# An antibody Fv against an actinomycete plasmid stabilization protein

The target was a plasmid stabilization protein from Actinomycetes, possibly a single domain of it.

Target sequence: MLWTVVWEERALSGLRRSRLTDPKGARACVAATRELGGEPKPESAFALGGSGYYRLAVGDWRVLYLVEDDTVYILNVGRTA

The site spanned strands and adjoining loops, where acidic side chains lay beside hydrophobic ones. All structures and outcomes here were computed, and none was tested experimentally.

Starting Fv: VH: QVQLQQSGAELVRPGTSVKISCKASGYSLAGRVVGWVKQRPGHGLEWIGDINTGNGKINYNEKFKGKATLTADTSSSTAYMQLSSLTSEDSAVYFCATPAPGGEYWGQGTTLTVSS VL: DIQMTQSSSSFSVSLGDRTTITCKASEDIDGFLAWFQQKPGNAPRLLISGASRLQTGVPSRFSGSGSGKDYTLSITSLQTEDVATYYCQQRRKYPRTFGGGTKLEIK

The two are predicted to dock like this:
Amino acid sequence: MLWTVVWEERALSGLRRSRLTDPKGARACVAATRELGGEPKPESAFALGGSGYYRLAVGDWRVLYLVEDDTVYILNVGRTA
Amino acid sequence: QVQLQQSGAELVRPGTSVKISCKASGYSLAGRVVGWVKQRPGHGLEWIGDINTGNGKINYNEKFKGKATLTADTSSSTAYMQLSSLTSEDSAVYFCATPAPGGEYWGQGTTLTVSS
Amino acid sequence: DIQMTQSSSSFSVSLGDRTTITCKASEDIDGFLAWFQQKPGNAPRLLISGASRLQTGVPSRFSGSGSGKDYTLSITSLQTEDVATYYCQQRRKYPRTFGGGTKLEIK
Repeated sequence: MLWTVVWEERALSGLRRSRLTDPKGARACVAATRELGGEPKPESAFALGGSGYYRLAVGDWRVLYLVEDDTVYILNVGRTA
Repeated sequence: QVQLQQSGAELVRPGTSVKISCKASGYSLAGRVVGWVKQRPGHGLEWIGDINTGNGKINYNEKFKGKATLTADTSSSTAYMQLSSLTSEDSAVYFCATPAPGGEYWGQGTTLTVSS
Repeated sequence: DIQMTQSSSSFSVSLGDRTTITCKASEDIDGFLAWFQQKPGNAPRLLISGASRLQTGVPSRFSGSGSGKDYTLSITSLQTEDVATYYCQQRRKYPRTFGGGTKLEIK
């Protein structure tokens, strides 16, 4: 089964802000979010309770996302360091 | 405030075509899936199809292939459904909808009446 | 196509009572089920997705359950604004399909 991956505006803004300092990490982050379309609950994701919200770690990047039916919403993206 | 605003009611003759619009305001349709649903008076709901505005992929209910054509213009945040070769069986209310985090936005409906 | 069957076309229930509406799929839909509420003249409103995930702004008296082919919408402490037609929809496969609807009325 395939999930549609949708980027919310806040996540796009976070990506644009942080990729200037880490363009290689930004590319890795985008690739990892694309892979959520095939596997929305990878081992590197941490479930935030039972609500369908998850946090994905990609190096220093963190992705907040929601899995709802056949859609994955990328809600926010940022760097920890 | 987020709204999906559909074009107004249509009264048309058999054999013609109509194009129903679904415009998003306060919300971008870019990269989103927009679905279309038919409801005949006193009947249930029928899924017509959906269009992914990010990659252009369209899924049609086979019942509506050749009848409905789905398109979208992301620059104006508007999705469209064209219905062709109209008959009285096409008389219905048509809705557009798009999923969102924690909910789903629906247009107000467009009433189509096909009458000779 | 996956056929969705709602066993009752209408119910009459008393205010404050608990009621359930059932929906049966013709094949396993793995919890990919949505519940909608529709009042006359209005668009459908999504109440529940993923069989049990309550949507934003939907009162907590609504809940959903089920797995496989069999799904239930529950309404506790029924209110007058709950008078509506309720539809299930499977989102497991294309084409998406709806149940026939269940109209809820107050006695």

Numbering is sequential along each chain. Initially, the heavy chain met target V6, E8, E68, Y73 and L75, while the light chain mainly faced target M1, E68, D69 and D70. Each trial mutated the working design, the best one up to that point.

## Trial 1: heavy R32K

Heavy R32K was a large predicted regression from the starting design. The CDR-H1 arginine had rested against target V6 and formed a salt bridge with target E8. Lysine keeps the charge but has less reach, which may have mattered in this setting, as the variant could not be placed reliably.

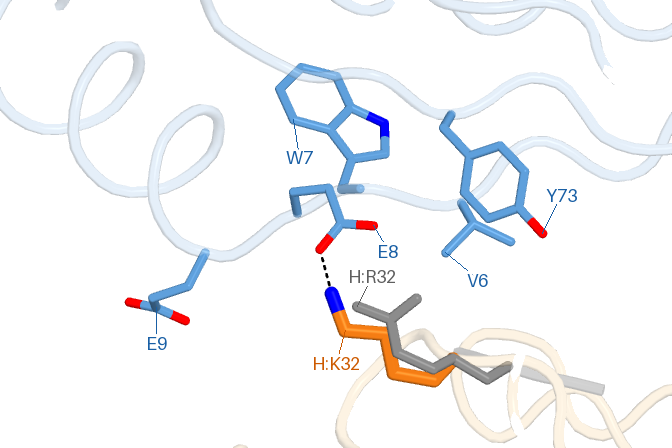
Heavy R32K near target V6 and E8, with the old side chain gray, the new one orange and target residues blue. Each close-up shows one of several predicted models, with close polar atoms joined by dashes; the text counts only contacts that most of the models share.

## Trial 2: heavy P101L

Versus the working design, heavy P101L was predicted to bind far worse. This CDR-H3 proline had nestled among target E8, Y73 and L75. Leucine left the binding mode uncertain, perhaps because it lacks the ring that restrains the backbone.

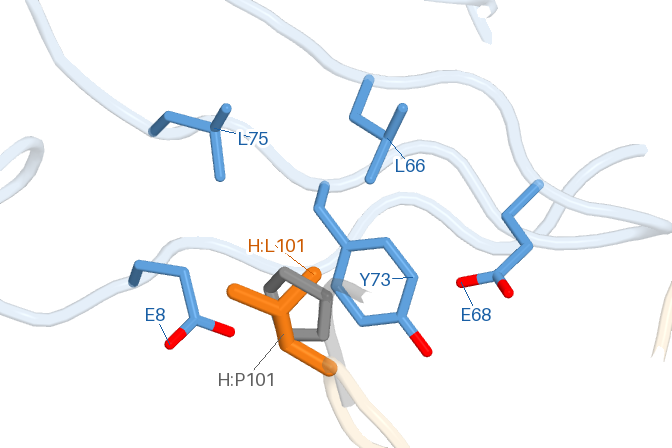
Heavy P101L beside target E8, Y73 and L75.

## Trial 3: heavy A100M + light R91W

Heavy A100M + light R91W probably left binding much looser, according to the model. Heavy A100 had hydrogen-bonded through its backbone to target Y73, and light R91 in CDR-L3 had paired with target D69. No dependable complex emerged. Lost charge and added bulk were both plausible causes.

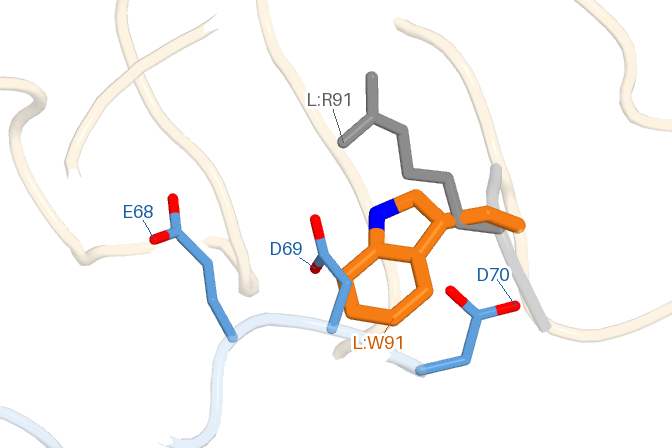
Light R91W near target D69 and D70, laid onto the earlier design's pose.

## Trial 4: light Q55L

The predicted effect of light Q55L was to weaken binding sharply. The CDR-L2 glutamine had hydrogen-bonded to target E68, which a leucine side chain cannot do. The placement became uncertain, suggesting that this carboxylate needed a polar neighbour.

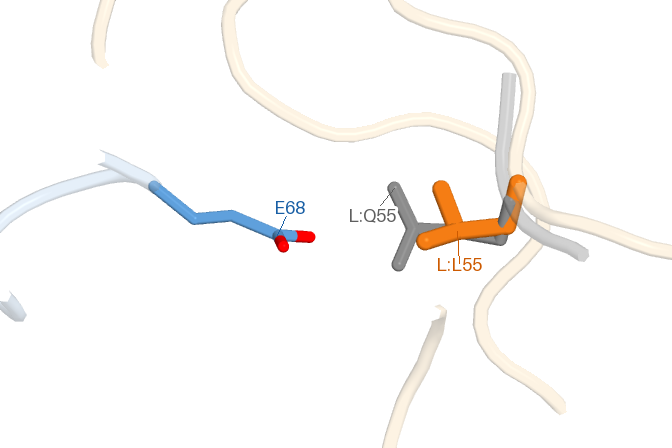
Light Q55L near target E68, laid onto the earlier design's pose.

## Trial 5: heavy A100T + light R53K

Heavy A100T + light R53K behaved as an improved binder in the model and became the working design. Heavy T100 kept the backbone hydrogen bond to target Y73. In CDR-L2, light R53 had bonded to the backbone of target S51, whereas lysine formed a salt bridge with target E68. Light S49 also settled against target D69. This trial alone could not credit either mutation.

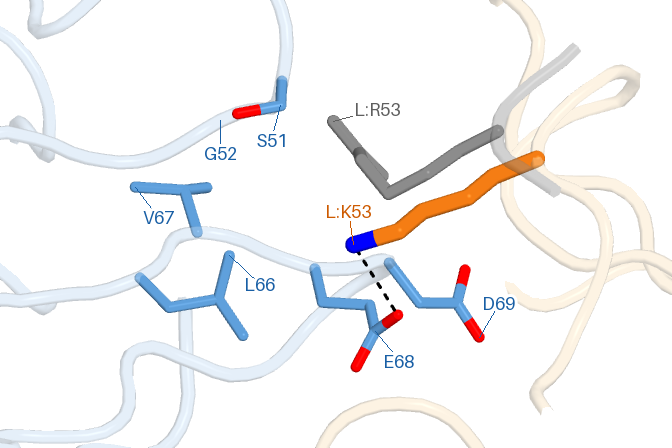
Light R53K near target S51, E68 and D69.

## Trial 6: heavy P99M

Per the model, binding moved downward after heavy P99M. The CDR-H3 proline had only grazed target Y73. Methionine gained a backbone hydrogen bond to it, but heavy T100 lost its own, and heavy G102 lost its bond to target E68. Proline probably helped position the loop.

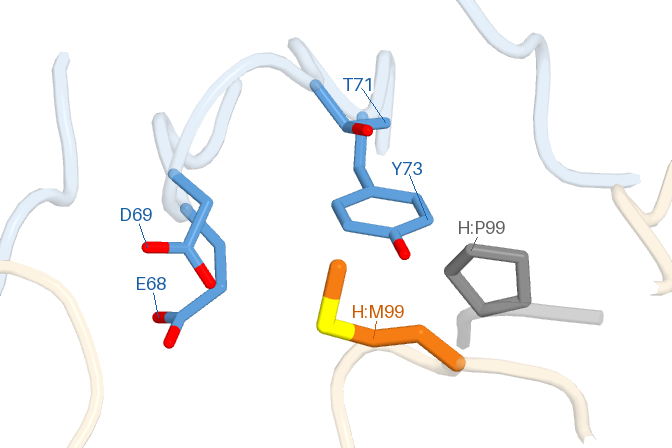
Heavy P99M near target E68 and Y73.

## Trial 7: heavy P101Y

Heavy P101Y was a large predicted step backward. Proline had lain against target E8 and Y73, and tyrosine gave no trustworthy complex. As with leucine, a larger side chain apparently could not replace the compact ring.

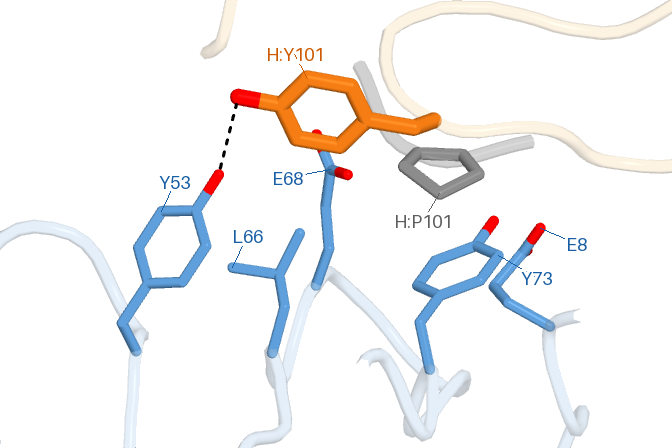
Heavy P101Y among target E8, L66 and Y73.

## Trial 8: light R91N

Against the working design, light R91N was predicted to bind far worse. Short, neutral asparagine could not reproduce the salt bridge to target D69, and the model found no convincing arrangement. Charge and reach both plausibly mattered.

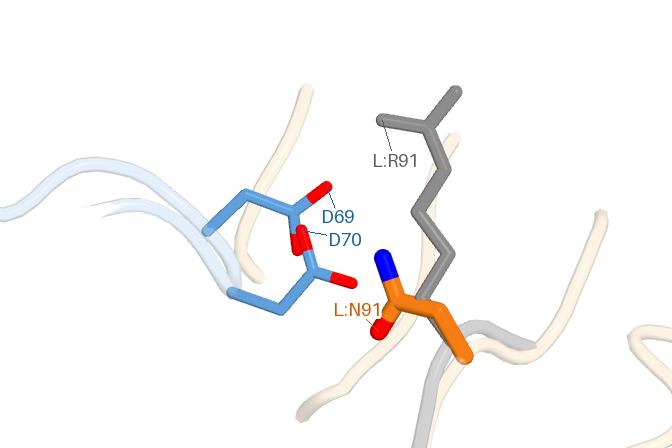
Light R91N near target D69 and D70, laid onto the earlier design's pose.

## Trial 9: light G50A

Light G50A probably loosened binding, by the model's estimate. The CDR-L2 glycine had brushed target D69, and alanine made a backbone hydrogen bond to it. Light S49 traded its contact with target D69 for a hydrogen bond to target E68. These contacts did not explain the decline.

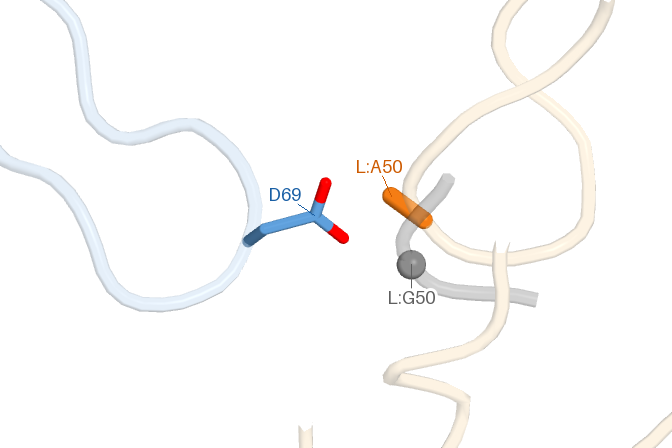
Light G50A beside target D69.

## Trial 10: light K53R

Light K53R left predicted binding about as it was, so lysine stayed. Arginine still touched target E68 but exchanged the salt bridge for a hydrogen bond to the target S51 backbone. Among other shifts, heavy P101 reached target L75 and heavy T100 lost its bond to target Y73. This reversion left heavy A100T as the only mutation, suggesting that it had supplied most of the gain in trial 5.

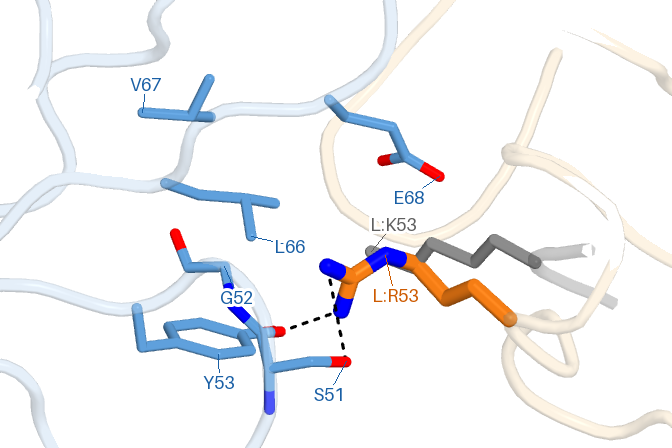
Light K53R near target S51 and E68.

## Trial 11: heavy V33T + light R96Y

Heavy V33T + light R96Y behaved as a severely compromised binder in the model. Heavy V33 in CDR-H1 had skimmed target T4, while light R96 in CDR-L3 had formed a salt bridge with target D70. The complex became uncertain. Losing that charge pair was the likelier cause, though neither mutation was tested alone.

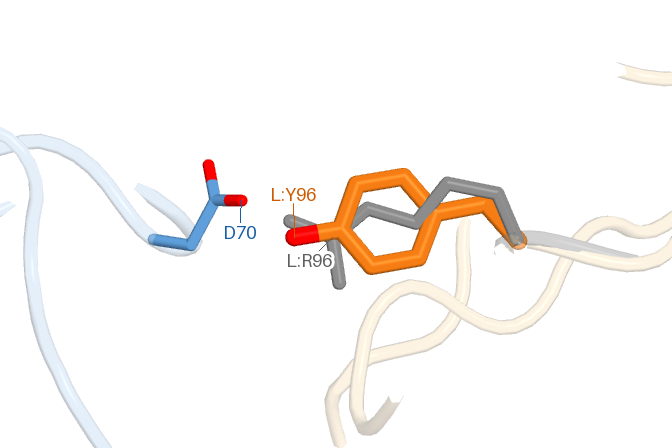
Light R96Y near target D70, laid onto the earlier design's pose.

## Trial 12: heavy V33L + heavy P101L

Predicted binding fell steeply after heavy V33L + heavy P101L. Valine's light touch on target T4 and proline's contacts with target E8 and Y73 gave way to an unreliable placement. Heavy P101L had already been damaging alone, so little could be learned about heavy V33L.

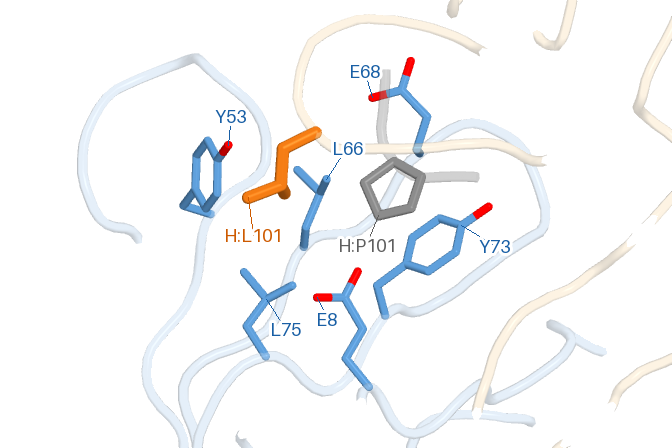
Heavy P101L near target E8, L66 and Y73.

## Trial 13: light S49Y + light K53H

Light S49Y + light K53H was a major predicted regression. The framework serine had sat against target D69, and the lysine had paired with target E68. The variant could not be positioned with confidence. Tyrosine may have crowded the site, and histidine is short and mostly neutral, but their effects were not separated.

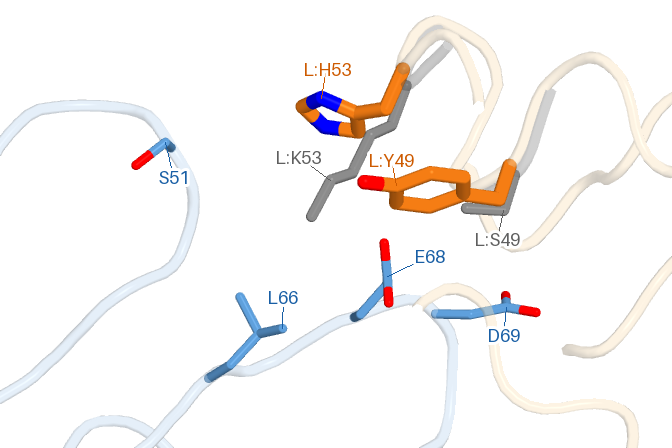
Light S49Y + light K53H near target E68 and D69, laid onto the earlier design's pose.

## Trial 14: heavy R32K

Versus the working design, heavy R32K was predicted to bind better, and it was kept. Arginine's contact with target V6 and salt bridge to target E8 gave way to a lysine hydrogen bond with the target W7 backbone. Heavy G31 also bonded to target W7, backbone to backbone. Unlike in trial 1, heavy T100 and light K53 were present, and they may have steadied the complex enough for CDR-H1 to rearrange.

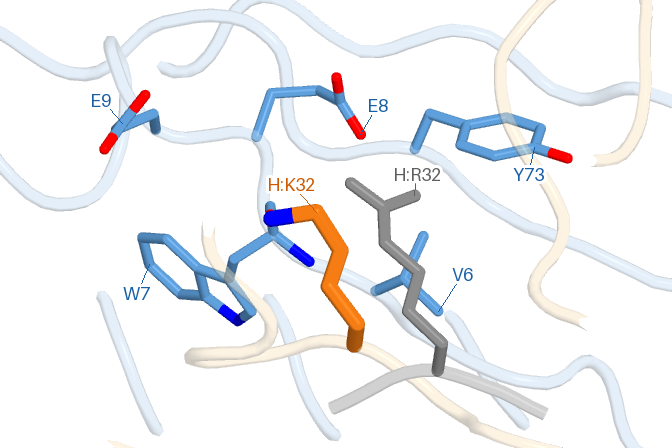
Heavy R32K near target V6, W7 and E8.

## Trial 15: heavy K57Q

Heavy K57Q probably tightened binding, according to the model, and was carried forward. Neither residue at this CDR-H2 position made a lasting contact with the target, so the interface offered no direct explanation.

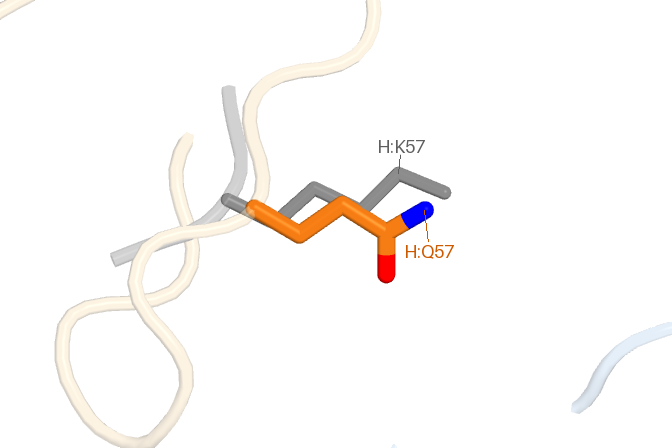
Heavy K57Q, with no target residue close enough to be drawn.

## Trial 16: heavy P101F

The computed effect of heavy P101F was to weaken binding. Phenylalanine kept proline's contacts with target E8 and L66 but exchanged target Y73 for L75. Heavy K32 gained a salt bridge to target E9, and heavy G54 a backbone hydrogen bond to target R34. However, target E68 lost its bonds to heavy G102 and light K53, suggesting that the bulkier ring had shifted the Fv.

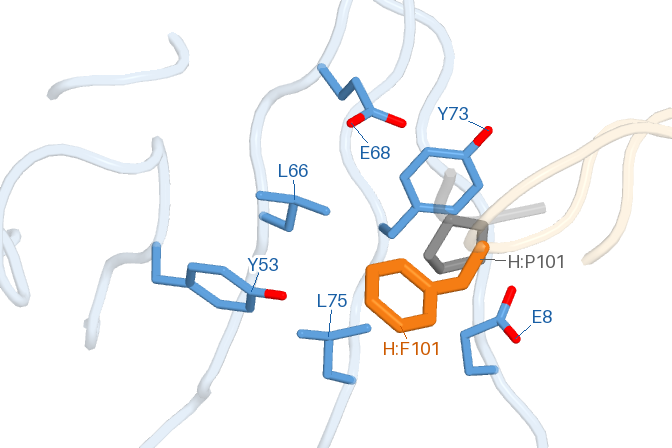
Heavy P101F among target E8, L66, Y73 and L75.

## Trial 17: heavy G103R

Heavy G103R behaved as a poorer binder in the model. The CDR-H3 glycine had just reached target Y73. Arginine found no steady partner, and heavy P99 lost its contact with that tyrosine, perhaps because the loop's shape depended on glycine.

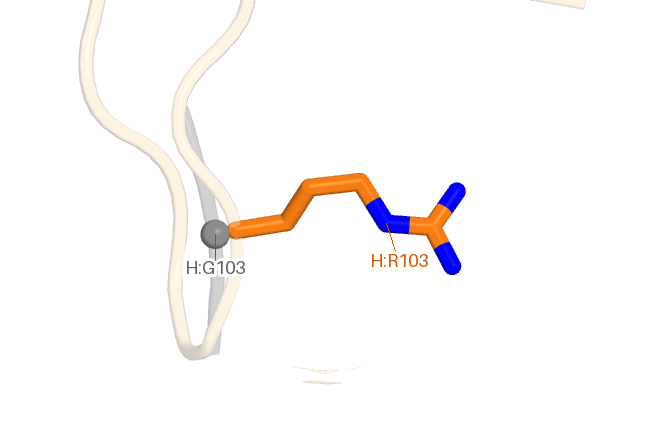
Heavy G103R, with no target residue close enough to be drawn.

## Trial 18: light F32Y

Per the model, binding moved neither clearly up nor down after light F32Y, and phenylalanine stayed. It had lain against target M1, W3, D69 and D70 from CDR-L1. Tyrosine kept all but W3, so the shared aromatic ring seemed sufficient.

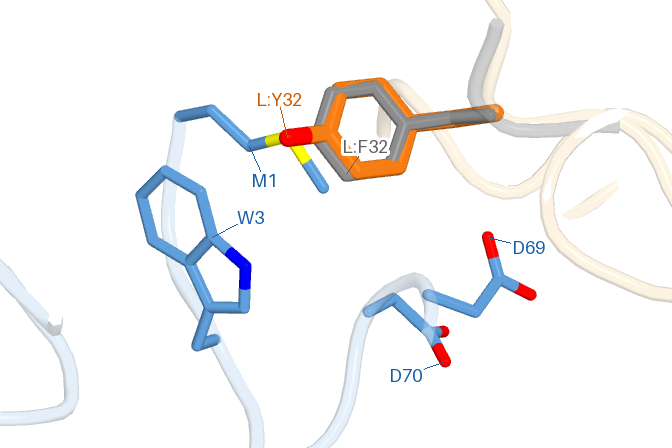
Light F32Y near target M1, W3, D69 and D70.

## The final design

The best design carried heavy R32K + heavy K57Q + heavy A100T + light R53K. It was predicted to bind far better than the start, with a confidently modelled interface.

Final Fv: VH: QVQLQQSGAELVRPGTSVKISCKASGYSLAGKVVGWVKQRPGHGLEWIGDINTGNGQINYNEKFKGKATLTADTSSSTAYMQLSSLTSEDSAVYFCATPTPGGEYWGQGTTLTVSS VL: DIQMTQSSSSFSVSLGDRTTITCKASEDIDGFLAWFQQKPGNAPRLLISGASKLQTGVPSRFSGSGSGKDYTLSITSLQTEDVATYYCQQRRKYPRTFGGGTKLEIK

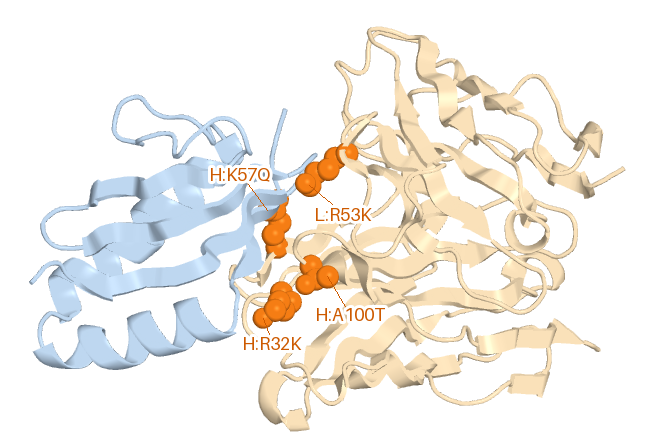
The final complex, with the target pale blue, the binder pale orange and side chains that differ from the start as orange spheres.

## What the target wanted

The predictions favored positive and polar partners for the acidic stretch of target E68, D69 and D70: arginine at light 91 and probably 96, lysine or arginine at light 53, and glutamine at light 55. Beside them, they favored glycine at light 50 and accepted either phenylalanine or tyrosine at light 32, against target M1.

Around target E8, L66 and Y73, they favored a compact CDR-H3, with prolines at heavy 99 and 101, threonine between them, glycine at heavy 103, and backbone hydrogen bonds to target Y73 and E68. Lysine at heavy 32 suited the target W7 backbone, but only once heavy T100 and light K53 were in place. Glutamine at heavy 57 helped without a steady contact.

The predictions argued against removing charge opposite the acidic stretch, replacing the CDR-H3 prolines with larger residues, or accepting new contacts at the cost of those to target E68 and Y73.